A nanobody against a secretion activating protein from Oscillatoriales

Target sequence, possibly one domain of the secretion activating protein: MTQSDENFQIALKFTLKWEGGVGHPEDLGGVVNYGITQATYDTYLKNKGQGSKSVRQITQPEVEEVYYTMYWLPSKADLMVLPLAVVQFDTAVNFSVPGSIEFLQETLGGLTVDGRFGPKSQGVLEQNNNLETAQRYCQGRIDYRYQRVKTNPSQQIFLEGWLRRDRDLLGYVTQLGGGQAPVIDPPKPPNTPKPPNTETPKDSEIMDKLQQAIALLQEVAQSLKQKD

Starting nanobody (VHH) sequence: EVQLVESGGGLVQPGGSLTLSCAASGFTFSKYIVAWYRQAPGKKRELVAGITDSGSKGYMDSVKGRFTISRDNAKNSVYLQMNSLRAEDTAVYYCATIDPSYPGDDDDPRYELWGQGTLVTVSS

Predicted starting complex, target first:
Amino acid sequence: MTQSDENFQIALKFTLKWEGGVGHPEDLGGVVNYGITQATYDTYLKNKGQGSKSVRQITQPEVEEVYYTMYWLPSKADLMVLPLAVVQFDTAVNFSVPGSIEFLQETLGGLTVDGRFGPKSQGVLEQNNNLETAQRYCQGRIDYRYQRVKTNPSQQIFLEGWLRRDRDLLGYVTQLGGGQAPVIDPPKPPNTPKPPNTETPKDSEIMDKLQQAIALLQEVAQSLKQKD
Amino acid sequence: EVQLVESGGGLVQPGGSLTLSCAASGFTFSKYIVAWYRQAPGKKRELVAGITDSGSKGYMDSVKGRFTISRDNAKNSVYLQMNSLRAEDTAVYYCATIDPSYPGDDDDPRYELWGQGTLVTVSS
């Protein structure tokens, strides 16, 4: 067993706690297939040259292979020390692979935040592949959740759940990295993700929402100056 | 077997009121976040209001003060009281459930169950 294989298993266990719903697989009468949708399973099977099967029939080895090939490797978590790899993998599953690269680039600093992991991103990662980066990344997720609610208050209903996951992640990787909880500054400076240059629908939709929120704030400010 | 059924839509004049209902069958609502979305022709679906399993509520800005969401766990139902209706409120309204333990992203909800929708038309 390689160190990367061990790191993947540790990261997967955390993420499945939040995606697979091990305690809630049948609540809505469907098979909760370890956080894997039928559409994702169809893609996996097609890539393996296999025919369609119900995601209800997914096996544990298939679950691991889906997460490894479609999230772990594409998100570059295999290049990271364990605390950062856990954050990157969980972010890839929660926000998409390109979204996780954007969060990474924002956290690292000095990079174009475009969701494309190239030689510049790799070079900055190599100099910052550590626990402190993992902790800043988690704080970036927390800040982003608050910003979403500020720009779209109807999303307040999701905030508690988002923060429970993000804070659980921060606590978990801090334990992995040496057991001392860092003094985390309050989320004072907003960590607003820059517009991503992404190819996935999830990242595109996030960017659309950010642009809409900015436009709405500008419209409100203009209306307050005028007779509306 | 497991489903959400919206009701209460209809034609109403500007300034009027409607109450939308969302009833669950085949499962228990009380564990879930329940949200109302709406979609007008040619527009993206938008989150209108929601209520958590703990009773916390959220509203989009344009409906605050006009719409009230509530839940009745004994009847396995959630309601959207819509007052002071405007032409821009015309849409098909959908209810959806989200597991509060696995909220996901609203762009890629993993455990949402959706109803079929109920049409609200505000016209004079």

The site is mostly helical. Target residues S154, Q155, I157 and F158 meet the nanobody's framework and parts of its three binding loops, CDR1 to CDR3. CDR3 also reaches target W162 and forms salt bridges with R148 and E19, while several nanobody side chains gather around L28 in a target loop. Numbering runs sequentially along each chain and follows no antibody scheme.

All structures and binding outcomes here are computed predictions, and none comes from an assay. Each design is made from, and compared with, the best one so far, called the parent. Every change is to the nanobody.

Design 1. S101N replaces a CDR3 serine that only grazes target W18 and R164. Predicted affinity increases, and the design becomes the parent. The asparagine rests against W18 and hydrogen bonds to R164, while a shift in pose brings nanobody P103 onto target F158. The longer amide side chain probably bridges a gap that serine cannot.

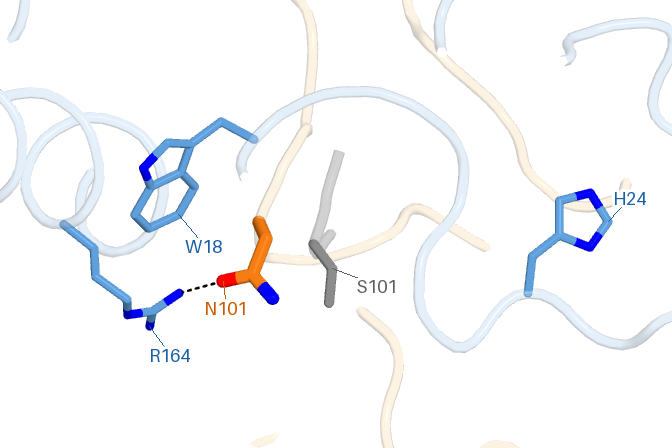
S101N beside target W18, H24 and R164, with the old side chain gray, the new one orange and target residues blue. Only one of the repeated predictions is pictured each time, with dashes for its possible hydrogen bonds; the text counts only contacts that most of the models share.

Design 2. P100N and Y102K alter CDR3, where the proline lightly touches target G161 and R164 and the tyrosine lies against W18 and E19. The result is expected to be a weaker binder, so the parent stays. N100 makes a backbone hydrogen bond to R164, but K102 hardly reaches the target, and nanobody D61 and P103 lose contact with target P153 and F158, respectively. The cost could lie in lost proline rigidity, a poorly placed lysine, or both.

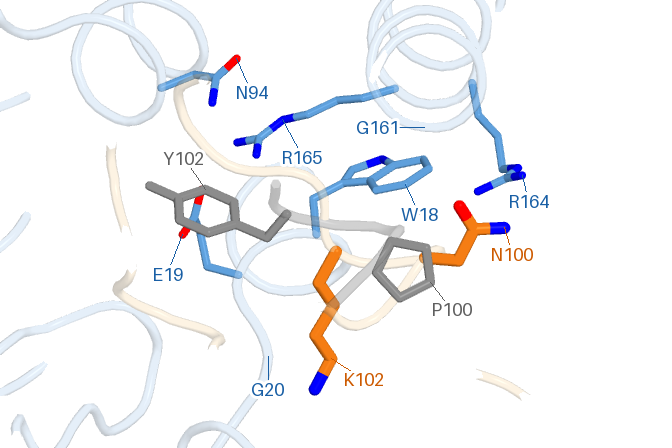
P100N and Y102K with nearby target residues, including W18, E19, G161 and R164.

Design 3. T52S trims a CDR2 threonine that sits against target I157, and E112A trims a CDR3 glutamate lying on target L28. Together they are expected to help, and both are kept. S52 preserves the I157 contact, A112 scarcely meets L28, and nanobody I33 gains target F158 as D61 leaves target P153. Removing a charge beside a leucine may be favorable, or the smaller serine may allow closer seating; neither change is tested alone.

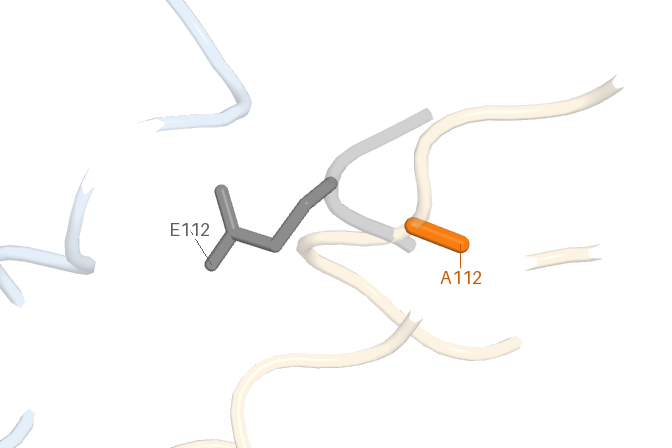
E112A, with the old binder laid onto the new pose and no target residue close enough to draw.

Design 4. I51V shortens a CDR2 residue at the fringe of target I157. Predicted affinity is essentially unchanged, and the parent is retained. Valine is just as peripheral, which probably explains the indifference, although nanobody D106 picks up packing against target R148.

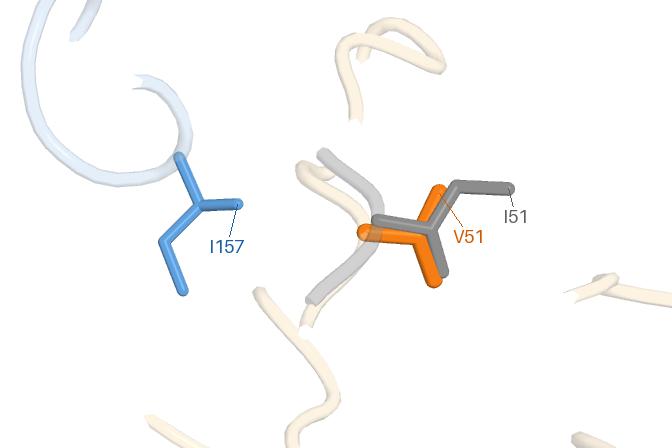
I51V near target I157.

Design 5. S56V replaces a CDR2 serine in faint contact with target Q156 and I157, and Y102G removes the ring that lies on target W18 and E19. This design is expected to be a stronger binder and becomes the parent. V56 packs against Q156, to which nanobody K57 adds a backbone hydrogen bond. The G102 backbone bonds to target N94 and R165. Elsewhere, nanobody Y32 gains contact with target L28, and nanobody Y111 leaves target V32. Better CDR2 packing and a reseated CDR3 may both contribute, but their shares cannot be separated.

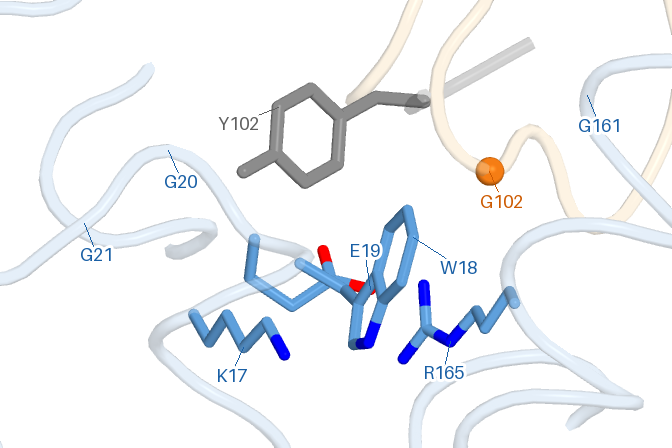
Y102G among target residues including W18, E19, G161 and R165.

Design 6. G58Y puts a ring on a CDR2 glycine that skims target S154, Q156 and I157. With it, D106L replaces a CDR3 aspartate that hydrogen bonds to target Q155 and leans on F158. Predicted affinity decreases, and both changes are dropped. Y58 meets target P153 and S154, and L106 meets S154, I157 and F158. However, the Q155 bond is gone, nanobody L47 loses S154 and I157, and nanobody K57 loses its bond to Q156. The new side chains seem to make their contacts by displacing existing ones.

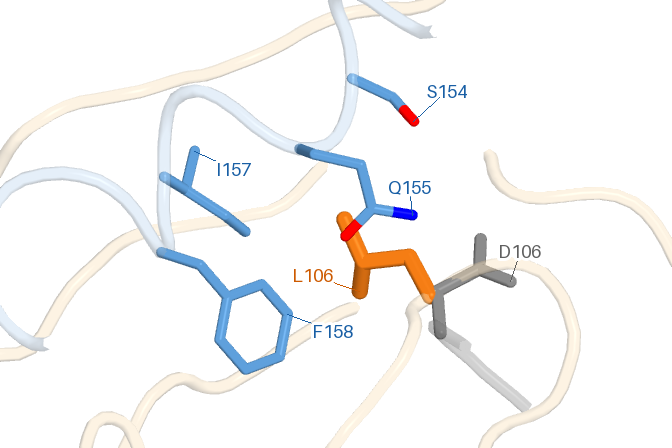
D106L with target S154, Q155, I157 and F158, the old binder laid onto the new pose.

Design 7. G102Q adds a side chain to the glycine whose backbone bonds to target N94 and R165. Binding is expected to stay about the same, so glycine remains. Q102 packs against target W18 and E19 in place of those bonds. Nanobody P103 and Y111 also gain packing, while nanobody R110 loses a bond to the backbone of target V93. The gains and losses may roughly cancel.

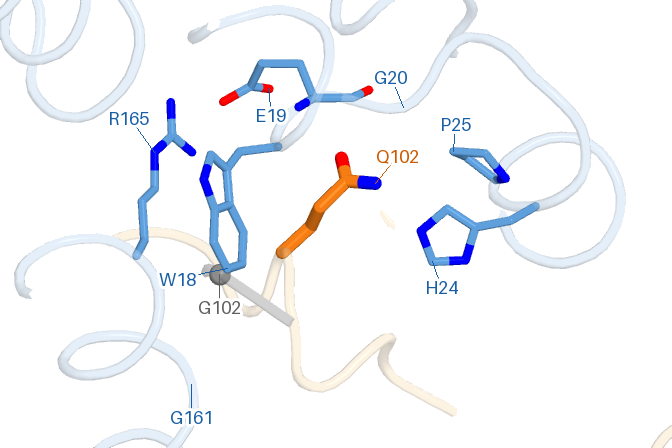
G102Q with surrounding target residues, including W18, E19 and R165.

Design 8. P103Y replaces a CDR3 proline with a backbone hydrogen bond to target W162, and D106G removes the side chain that engages Q155 and F158. The pair makes no clear difference to predicted affinity and is not carried forward. Both new residues make only marginal contact, but nanobody D107 now forms a salt bridge with target R148 and a hydrogen bond to Q155. This neighboring aspartate may compensate for what is lost.

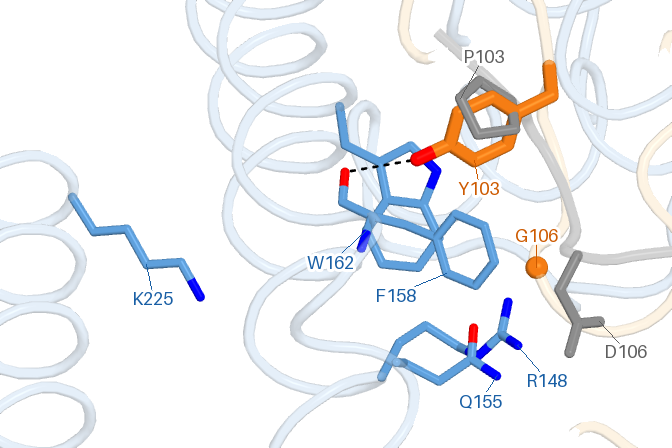
P103Y and D106G near target residues including R148, Q155, F158 and W162.

Design 9. G50R in CDR2 and T97R in CDR3 place arginines at positions that just brush target I157 and L28, respectively. Predicted affinity decreases sharply, and the parent stands. R50 bonds to the backbone of target S154 and lies against I157 and F158, while R97 remains peripheral. Nanobody L47 loses S154 and I157, and nanobody Y32 loses L28. A long, charged side chain plausibly crowds the hydrophobic patch, though R97 may share the blame.

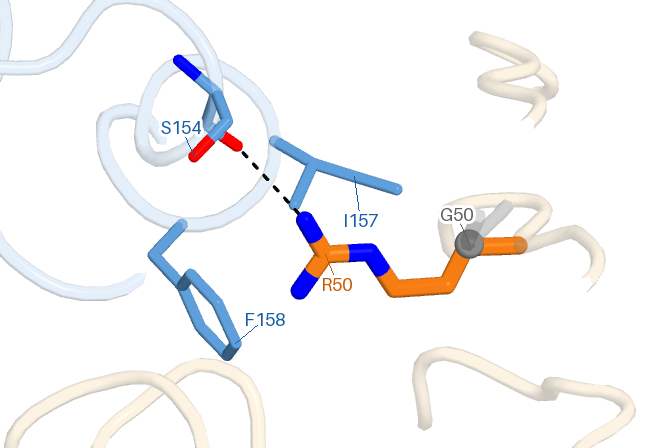
G50R beside target S154, I157 and F158.

Design 10. I98A cuts back a CDR3 isoleucine that presses on target F158. The change is expected to hurt, and isoleucine is kept. Alanine makes no lasting contact with the target. Although nanobody P103 moves onto F158, it apparently cannot replace the branched hydrocarbon covering that ring.

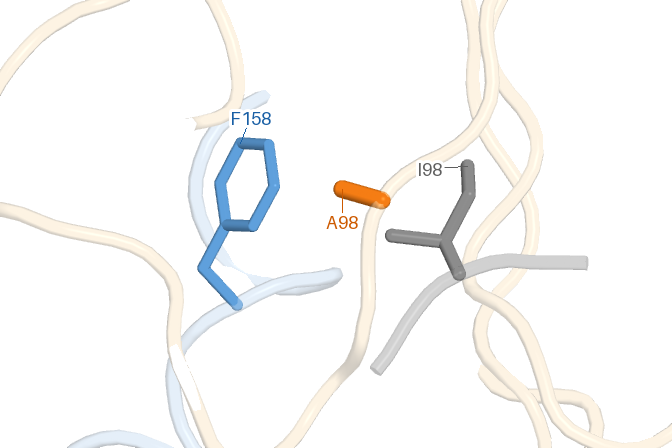
I98A next to target F158.

Design 11. G102D replaces the glycine bonded to target N94 and R165, and D107E lengthens a CDR3 residue with no consistent target contact. Predicted affinity holds about level, and neither change is adopted. D102 sits near the like charge of target E19, and E107 stays unengaged. Several packing contacts are lost, but a new backbone hydrogen bond from nanobody G104 to target W162, along with packing of P103 on target F158, may offset these losses and any repulsion.

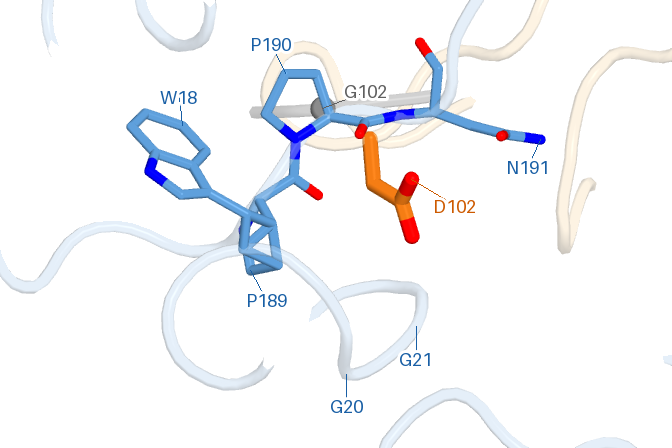
G102D with target residues including W18, G20 and G21, the old binder laid onto the new pose.

Design 12. D106P exchanges the aspartate that bonds to target Q155 and touches F158 for proline. A stronger binder is predicted, and this becomes the parent. P106 nestles against target R148, Q155, F158 and W162. Around it, nanobody D107 pairs with R148, P103 packs against F158, and P100 gains a backbone bond to target R164. The compact ring probably suits this partly aromatic surface while restraining the loop, a combination that neither leucine nor glycine offers.

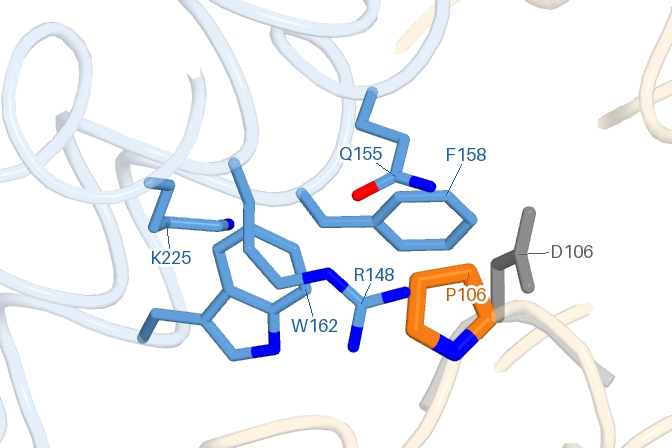
D106P among target residues including R148, Q155, F158 and W162.

Design 13. G102S adds a small polar side chain to the glycine, whose backbone in this parent bonds to target R165. Predicted affinity decreases, so glycine stays. Serine also hydrogen bonds to R165, and the contacts do not explain the loss. Size alone is an unlikely cause, since glutamine and aspartate are tolerated here in the previous parent.

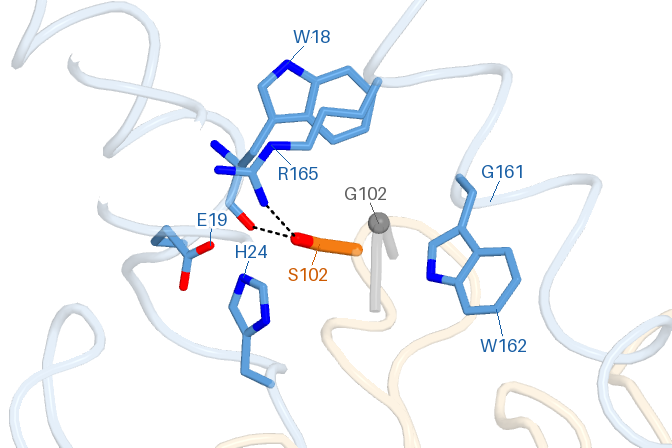
G102S near target residues including W18, E19, W162 and R165.

Design 14. P103F replaces a proline that lies against target F158, G161 and W162 and makes a backbone bond to W162. The design is expected to bind more weakly and is set aside. Phenylalanine keeps the bond and the F158 contact but loses the packing on G161 and W162. Proline probably fits this surface more closely. The neutral result with tyrosine in design 8 comes from a parent in which proline lacks that packing, and it includes a second change.

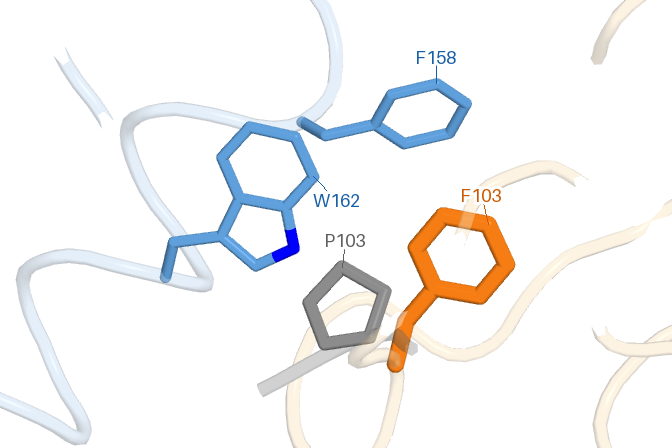
P103F with target F158 and W162, the old binder laid onto the new pose.

The best of the series is design 12, which carries T52S, S56V, S101N, Y102G, D106P and E112A. It is expected to be a much stronger binder than the starting nanobody, and its interface is modelled with confidence.

Final sequence: EVQLVESGGGLVQPGGSLTLSCAASGFTFSKYIVAWYRQAPGKKRELVAGISDSGVKGYMDSVKGRFTISRDNAKNSVYLQMNSLRAEDTAVYYCATIDPNGPGDPDDPRYALWGQGTLVTVSS

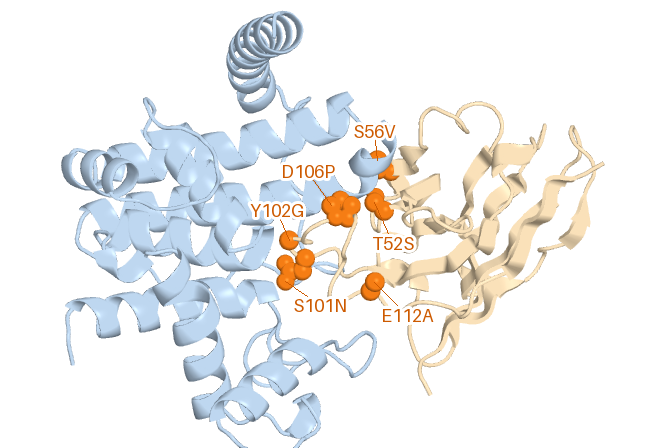
The whole final complex, with the target pale blue, the binder pale orange and side chains that differ from the start shown as orange spheres.

The predictions favor a binder that covers target I157, F158 and W162 with close-fitting nonpolar side chains: nanobody I33, L47 and I98, and prolines at 103 and 106. Single changes support I98 and both prolines, as well as asparagine at 101 against target W18. Valine at 56 and small residues at 52, 102 and 112 also feature, though their predicted gains come only in pairs.

Polar contacts surround this core in the model. Nanobody D105 and D107 pair with target R148, and nanobody R110 and Y111 engage target E19. Backbone hydrogen bonds tie CDR2 to target S154 and Q156, and CDR3 to W162, R164 and R165.

The predictions disfavor alanine at 98 and, in the final loop, serine at 102 or phenylalanine at 103. Paired changes also argue against bulk at nanobody positions 50 and 58, where new contacts come at the expense of the packing of L47 against target S154 and I157.